Designing a Small Binder for a Pyridoxamine 5'-Phosphate Oxidase Family Protein

A glutamate lies among the valines of a β-sheet on our target, a pyridoxamine 5'-phosphate oxidase family protein from Streptosporangiales. A 70-residue binder meets these strands with a loop and two helices. All structures and binding effects here are a prediction model's estimates, not measurements.

Target sequence: MSPQSPASPVSRELSRDEGLRFLGNVSFGRIVFISRAMPALRLVSHAMDDDALLVGLPYDSAIASLLSQVTRVVYEADLMDAATRLGWSVVLTGRAGLVEDPRELMRARRSLRPLPGERIDVVMRIRPELVTGFDIRAAGAPG

Starting binder, the first lead: MRDRDRFPMSDASLRALLEAIVDLLGIDDLDDLDDLLDAFLEDMEREFGSDHDDYREVVEEFRREWRRRR

Modelled complex:
Amino acid sequence: MSPQSPASPVSRELSRDEGLRFLGNVSFGRIVFISRAMPALRLVSHAMDDDALLVGLPYDSAIASLLSQVTRVVYEADLMDAATRLGWSVVLTGRAGLVEDPRELMRARRSLRPLPGERIDVVMRIRPELVTGFDIRAAGAPG
Amino acid sequence: MRDRDRFPMSDASLRALLEAIVDLLGIDDLDDLDDLLDAFLEDMEREFGSDHDDYREVVEEFRREWRRRR
């Protein structure tokens, strides 16, 4: 007896604009940067500002190295269903810089939604250079 | 900190993140990859605790797959 298997899920690559739109649908993700020649990963809150990403960060020694120079970072956010394993993931590589303008900083702090226990001491703006992602859907689902 | 429990990362997402990090750093040999992955796991344990042993397995699978592609 052959079981009736559903078709395998279909993975679709996201365009840059689609990836940026998906990032706007969630409020947190993971930033990776290089501190003292080593990777550092932090769970952080974010908000989209046009095509750039605003990220709230606590001040610590790893973050201090990020603030001392313009550096490239990797950012990831996703919305994946644990049971079905369907959903999307976006990875962004970009240049991170400190938000210094007081009006821009005030607006950013209002847009960010801190995670429980999260301190937002500084805000960084990440200007995207590469945006990639995938969207995993059930076969036959409308695009 | 229990934020770690509220923010699991899927295997697919973690693999995509690792690929981006490798590309960012220009890693092209196994010793540099091993150093990167060891440092990554140490940072994750420090920031998120050892409750995420499944991340270790994904990282080890990533290393094996990367080695095979070389």
């Amino acid at each position: 007896m052959s079981p009736q298997s559903p078709a395998s899920p279909v993975s679709r690559e996201l365009s840059r604009d689609e990836g940026l739109r998906f990032l706007g649908n969630v409020s947190f993700g993971r930033i990776v940067f290089i501190s003292r020649a080593m990777p550092a990963l932090r769970l952080v809150s974010h908000a989209m500002d046009d095509d750039a990403l605003l990220v709230g960060l606590p001040y610590d020694s790893a973050i201090a190295s990020l603030l001392s120079q313009v550096t490239r970072v990797v950012y990831e956010a996703d919305l994946m269903d644990a049971a079905t394993r369907l959903g999307w993931s976006v990875v962004l590589t970009g240049r991170a810089g400190l938000v210094e303008d007081p009006r821009e900083l005030m607006r950013a702090r209002r847009s960010l939604r801190p995670l429980p226990g999260e301190r937002i001491d500084v805000v960084m703006r990440i200007r995207p250079e590469l945006v990639t992602g995938f969207d995993i859907r059930a076969a036959g689902a409308p695009g | 900190m229990r934020d770690r429990d509220r923010f699991p990362m899927s295997d697919a997402s973690l693999r995509a993140l690792l690929e981006a990090i490798v590309d960012l750093l220009g890693i092209d040999d196994l010793d540099d990859l091993d150093d990167l992955l060891d440092a990554f796991l140490e940072d994750m344990e420090r920031e998120f605790g050892s409750d995420h042993d499944d991340y270790r397995e994904v990282v080890e699978e990533f290393r094996r797959e990367w080695r095979r592609r070389r």

Substitutions are always in the binder, and target residues are labelled as such.

Q: Loop residue F7 packs on target F28 and L43, loop residue M9 on target R30, and helix 1's I21 on target V32 and V74. What do F7Y, M9P and I21V do together?

A: The candidate comes out ahead in the prediction and becomes the current lead. Those contacts persist, while Y7 adds target L115 and a backbone hydrogen bond to target R30. Binder S10 gains hydrogen bonds to target D78. Proline may stiffen the loop, but no single substitution can be credited.

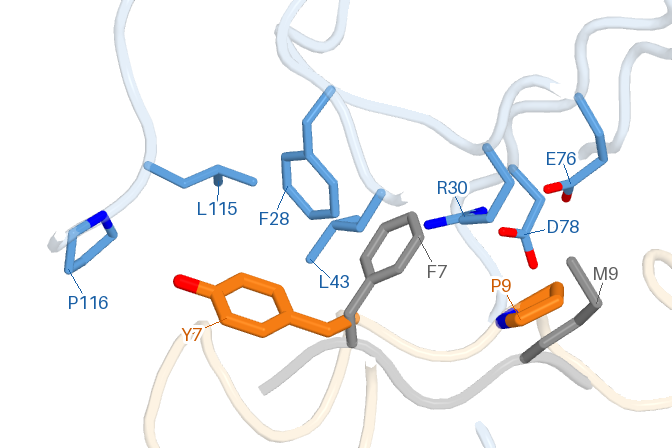
F7Y and M9P near target F28, R30 and L43, with old side chains gray, new ones orange and target residues blue. These views use one predicted model apiece and draw its polar contacts as dashes; a bond that most other predictions lack is treated as absent in the text.

Q: Loop residue S10 touches target M80 and hydrogen-bonds to target D78 through both side chain and backbone. What about S10G?

A: Predicted affinity is about unchanged, and the lead stays. Glycine keeps the backbone bond, suggesting that the hydroxyl is dispensable.

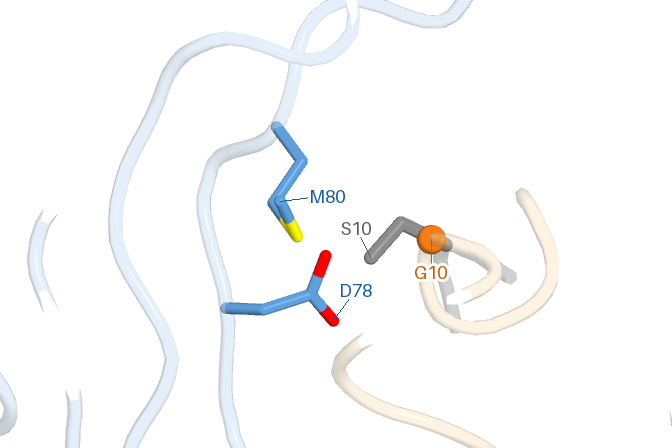
S10G beside target D78 and M80.

Q: In helix 1, S13 hydrogen-bonds to target E76 and S89, and L24 packs on target R72 and V74. Helix 2's R46 sits near like-charged target R42. How do S13M, L24M and R46E fare?

A: They are predicted to impair binding severely. M24 adds target V73 and E46 has no steady contact. M13 loses serine's hydrogen bonds, a plausible cause, and binder S10 loses its own.

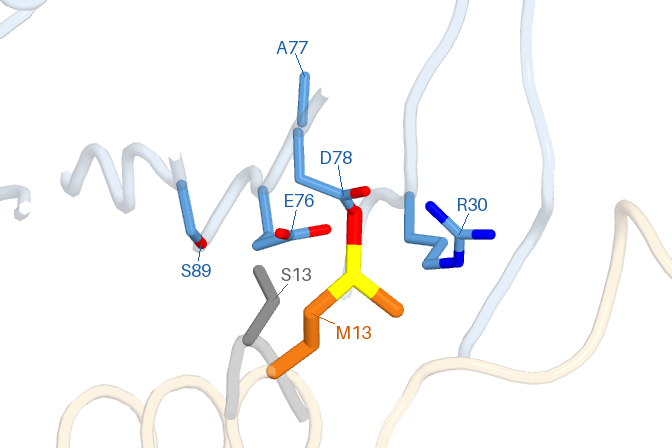
S13M beside target E76, D78 and S89.

Q: Near S13, A16 grazes target S89, V91 and F134, while helix 2's L36 rests on target P39. What follows from S13L, A16D and L36M?

A: The candidate falls far behind in the prediction, with no reliable placement on the target. Losing the hydroxyl or putting a charge against nonpolar residues could each be responsible.

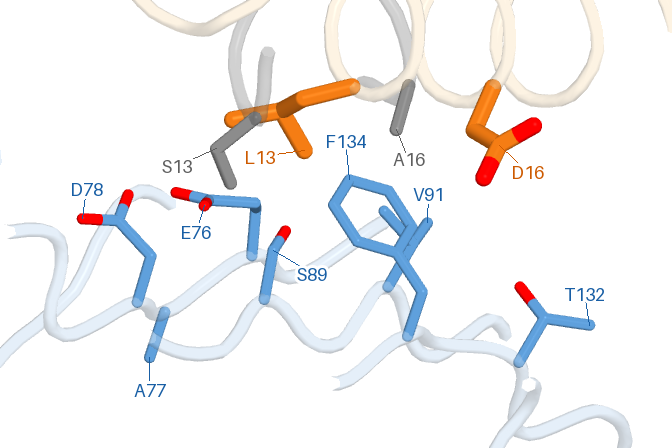
S13L and A16D near target E76, S89, V91 and F134.

Q: Helix 2's E47 packs on target R42 and hydrogen-bonds to the backbone of target L43. What does E47K do?

A: Predicted affinity decreases sharply. Lysine bonds to target L41's backbone instead and brings positive charge near target R42, which loses its salt bridge to binder D43. Repulsion probably contributes.

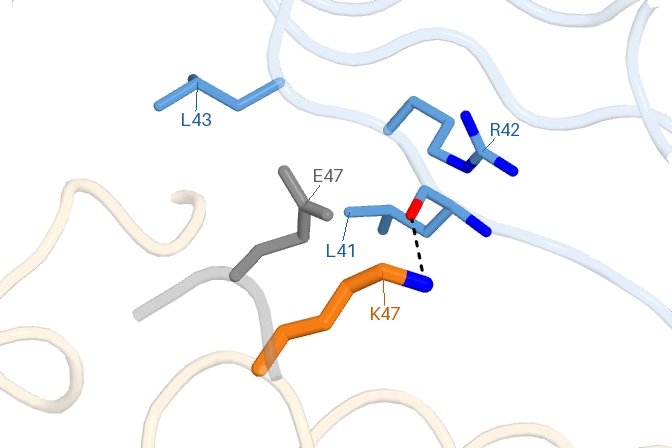
E47K beside target L41, R42 and L43.

Q: F40, in helix 2, packs on target V32, P39 and L41. How does F40M compare?

A: It is predicted to improve binding and joins the current lead. Methionine keeps target V32 and P39 but leaves target L41, and binder E47 now packs on target L43. A flexible chain may let the helix settle better than a rigid ring does.

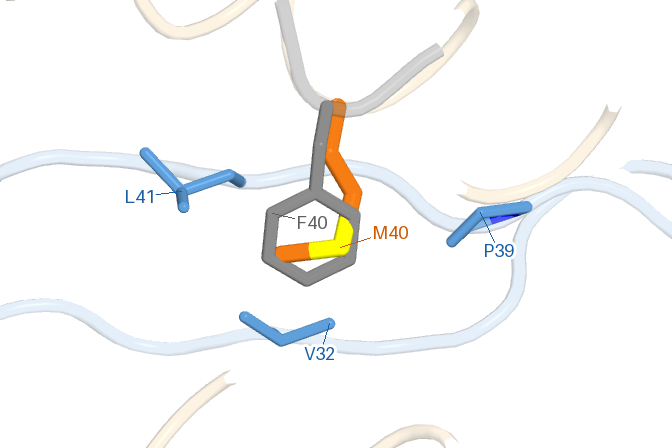
F40M among target V32, P39 and L41.

Q: Helix 2's D43 forms a salt bridge with target R42 and a hydrogen bond to target L41's backbone. Binder L41 has no steady contact, and S13 bonds to target E76 and S89. What of S13A, L41F and D43E?

A: This candidate comes out behind in the prediction. E43 preserves both interactions, and F41 still has no steady contact. A13 merely touches target D78, so the missing hydroxyl is the likeliest cause.

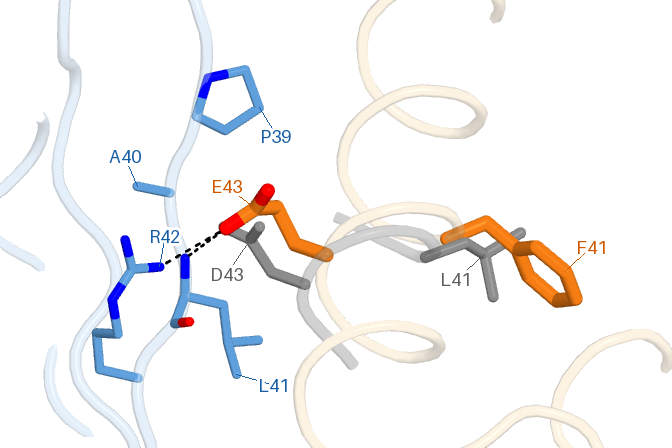
D43E and L41F near target A40, L41 and R42.

Q: Helix 1's A20 brushes target V74 and V91, helix 2's A39 touches target P39, and D43 pairs with target R42. What happens with A20V, A39I and D43Y?

A: A large decrease in affinity is predicted. V20 packs more closely and I39 adds target M38, but Y43 gives up the salt bridge and hydrogen bond. That loss or crowding could explain it.

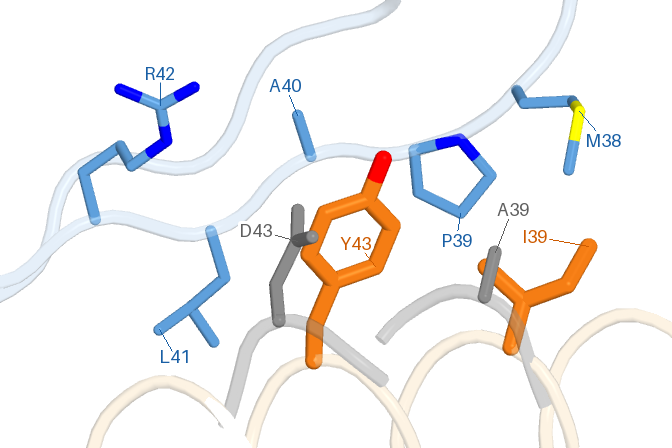
D43Y and A39I along target M38 to R42.

Q: Loop residue D5 makes no steady contact, D43 bridges to target R42, and helix 2's F48 packs on target R30 and L43. What do D5A, D43E and F48I yield?

A: The candidate comes out level in the prediction, so the lead stands. A5 stays clear, E43 keeps the polar interactions, and I48 trades target L43 for target L41. These conservative changes seem tolerated together.

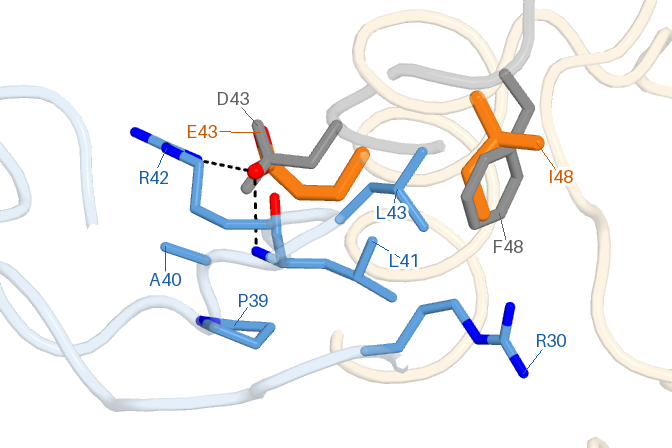
D43E and F48I near target R30, L41, R42 and L43.

Q: In the current lead, A16 only skims target V91. What is the effect of A16P?

A: It is predicted to impair binding greatly. Proline packs on target V91, but binder L17 loses target V32 and S10 loses its side-chain bond to target D78. Lacking a backbone NH, proline probably distorts helix 1.

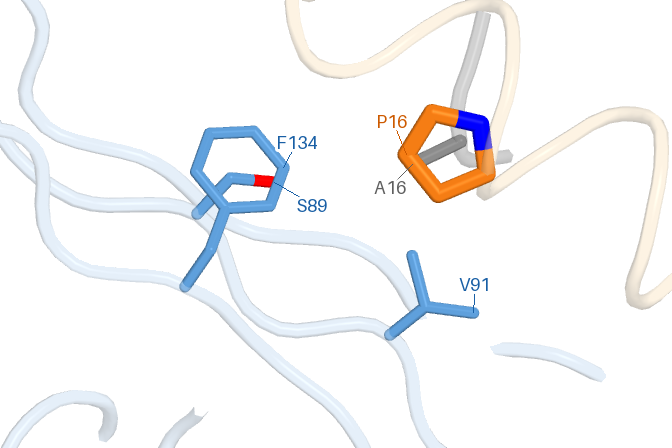
A16P near target S89, V91 and F134.

Q: E47 now packs on target R42 and L43 and bonds to the latter's backbone. How does E47F fare?

A: It lands far behind in the prediction. The ring packs on target L41 and R42, which apparently cannot replace the hydrogen bond and negative charge.

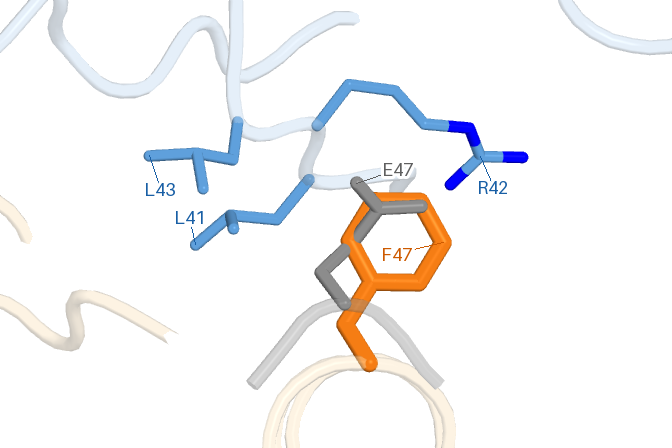
E47F beside target L41, R42 and L43.

Q: In helix 1, D11 has no steady contact and A12 touches target F134, while helix 2's E47 lies against target R42 and L43. What comes of D11E, A12Y and E47N?

A: Predicted affinity decreases steeply. E11 grazes target R85, and Y12 hydrogen-bonds to it while packing on target M80 and I136. N47 hardly reaches the target. Losing glutamate again is a likely cause, though it is not isolated here.

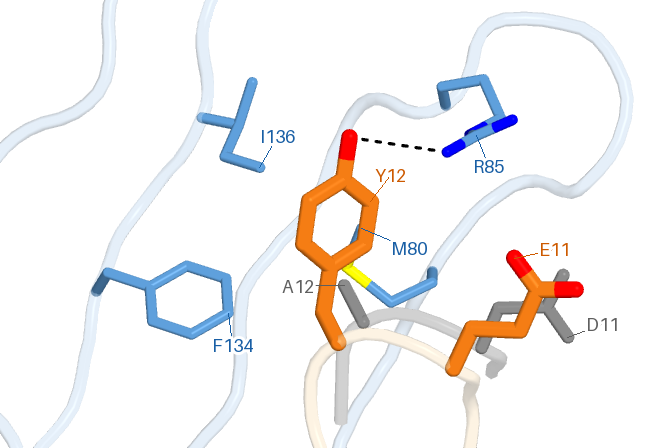
A12Y and D11E near target M80, R85, F134 and I136.

Q: Loop residue R2 has no steady contact, A16 skims target V91, and M40 packs on target V32 and P39. What do R2K, A16F and M40F do?

A: Together they are predicted to impair binding. K2 stays clear, F16 spreads over target S89 to V91 and T132 to F134, and F40 trades target P39 for target L41. Undoing F40M may account for the decline, leaving the worth of F16 unclear.

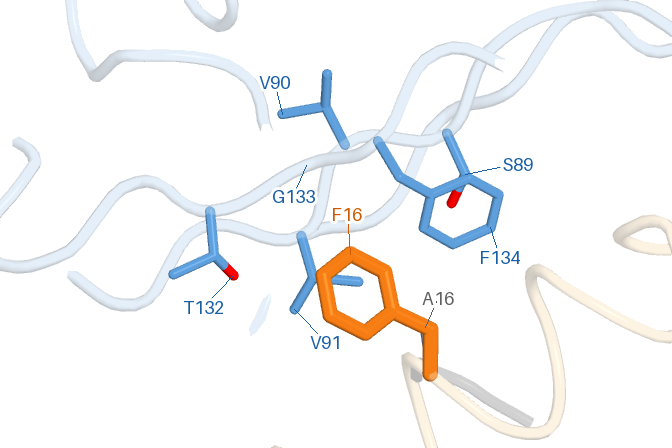
A16F against target S89 to V91 and T132 to F134.

Q: S13 packs on target E76 and D78 and bonds to target E76 and S89. What about S13N alone?

A: The candidate comes out far behind in the prediction, and its pose is uncertain. Asparagine can form hydrogen bonds, but probably lacks the size and geometry for serine's niche.

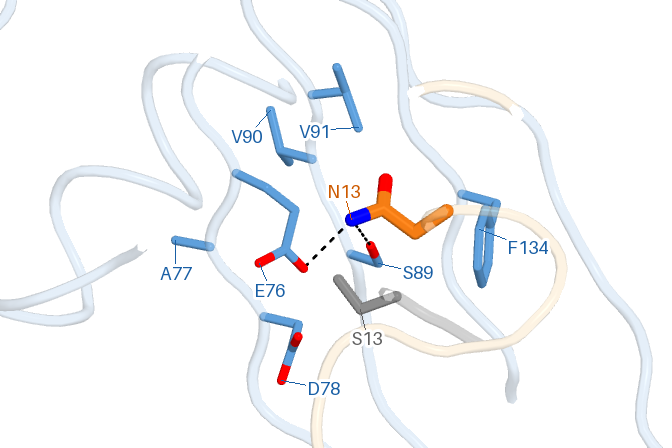
S13N near target E76, D78 and S89.

Q: Helix 1's L17 packs on target V32, V74 and E76. How does L17F compare?

A: Predicted affinity decreases heavily, and no dependable pose emerges. The ring is presumably too bulky for leucine's space.

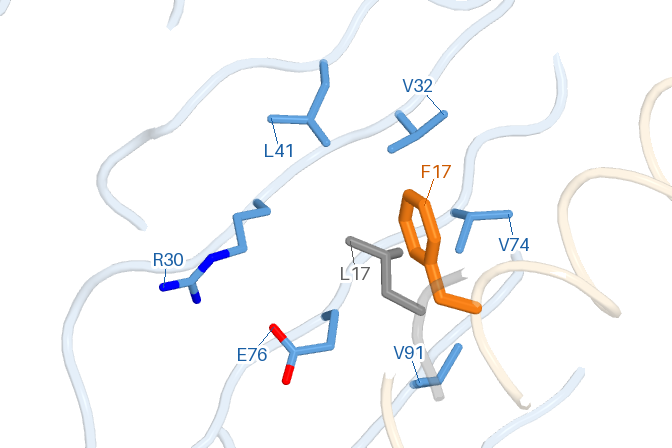
L17F near target V32, V74 and E76.

Q: Loop residue P9 rests on target R30 and E76. What does P9D bring?

A: It is predicted to impair binding badly. D9 holds no steady contact, the binder shifts, and the bonds from S10 to target D78 and from S13 to target E76 vanish. A looser loop or repulsion from the target's acids may be responsible.

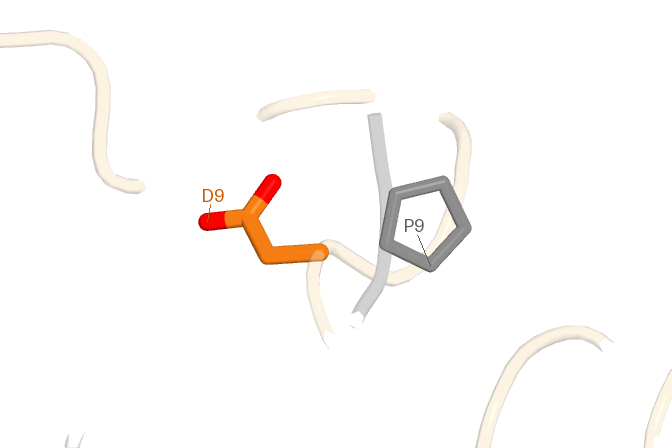
P9D with the two binder models superimposed and no target residues drawn.

Q: A20 lightly touches target V74 and V91. What results from A20M?

A: The candidate finishes far behind in the prediction and cannot be placed with confidence. Helix 1 probably lies too close to the sheet here for a long side chain.

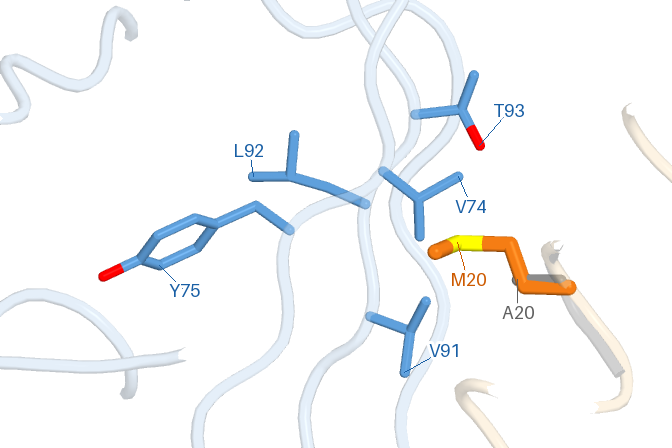
A20M overlaid on the lead's pose, near target V74, V91 and T93.

The best design carries F7Y, M9P, I21V and F40M. It comes out far ahead of the start in the prediction, with a confidently modelled interface.

Final binder: MRDRDRYPPSDASLRALLEAVVDLLGIDDLDDLDDLLDAMLEDMEREFGSDHDDYREVVEEFRREWRRRR

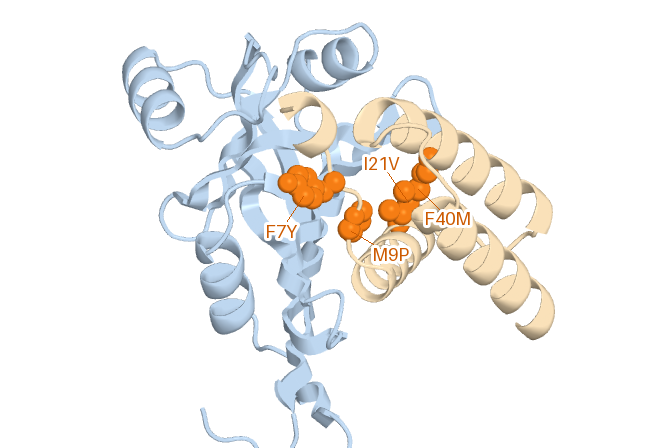
The final complex, with the target pale blue, the binder pale orange and substituted side chains as orange spheres.

The predictions favor a closely fitted helix 1: serine at 13 to bond with target E76 and S89, leucine at 17 on target V32 and V74, and alanine at 16 and 20. In the loop, they favor proline over aspartate at 9, with the backbone of 10 bonded to target D78. In helix 2, they favor methionine at 40 over target V32 and P39, an acid at 43 for target R42, and glutamate at 47 to reach target L43's backbone. They argue against replacing S13, adding bulk at 17 or 20, putting proline at 16, and removing the acids near target R42.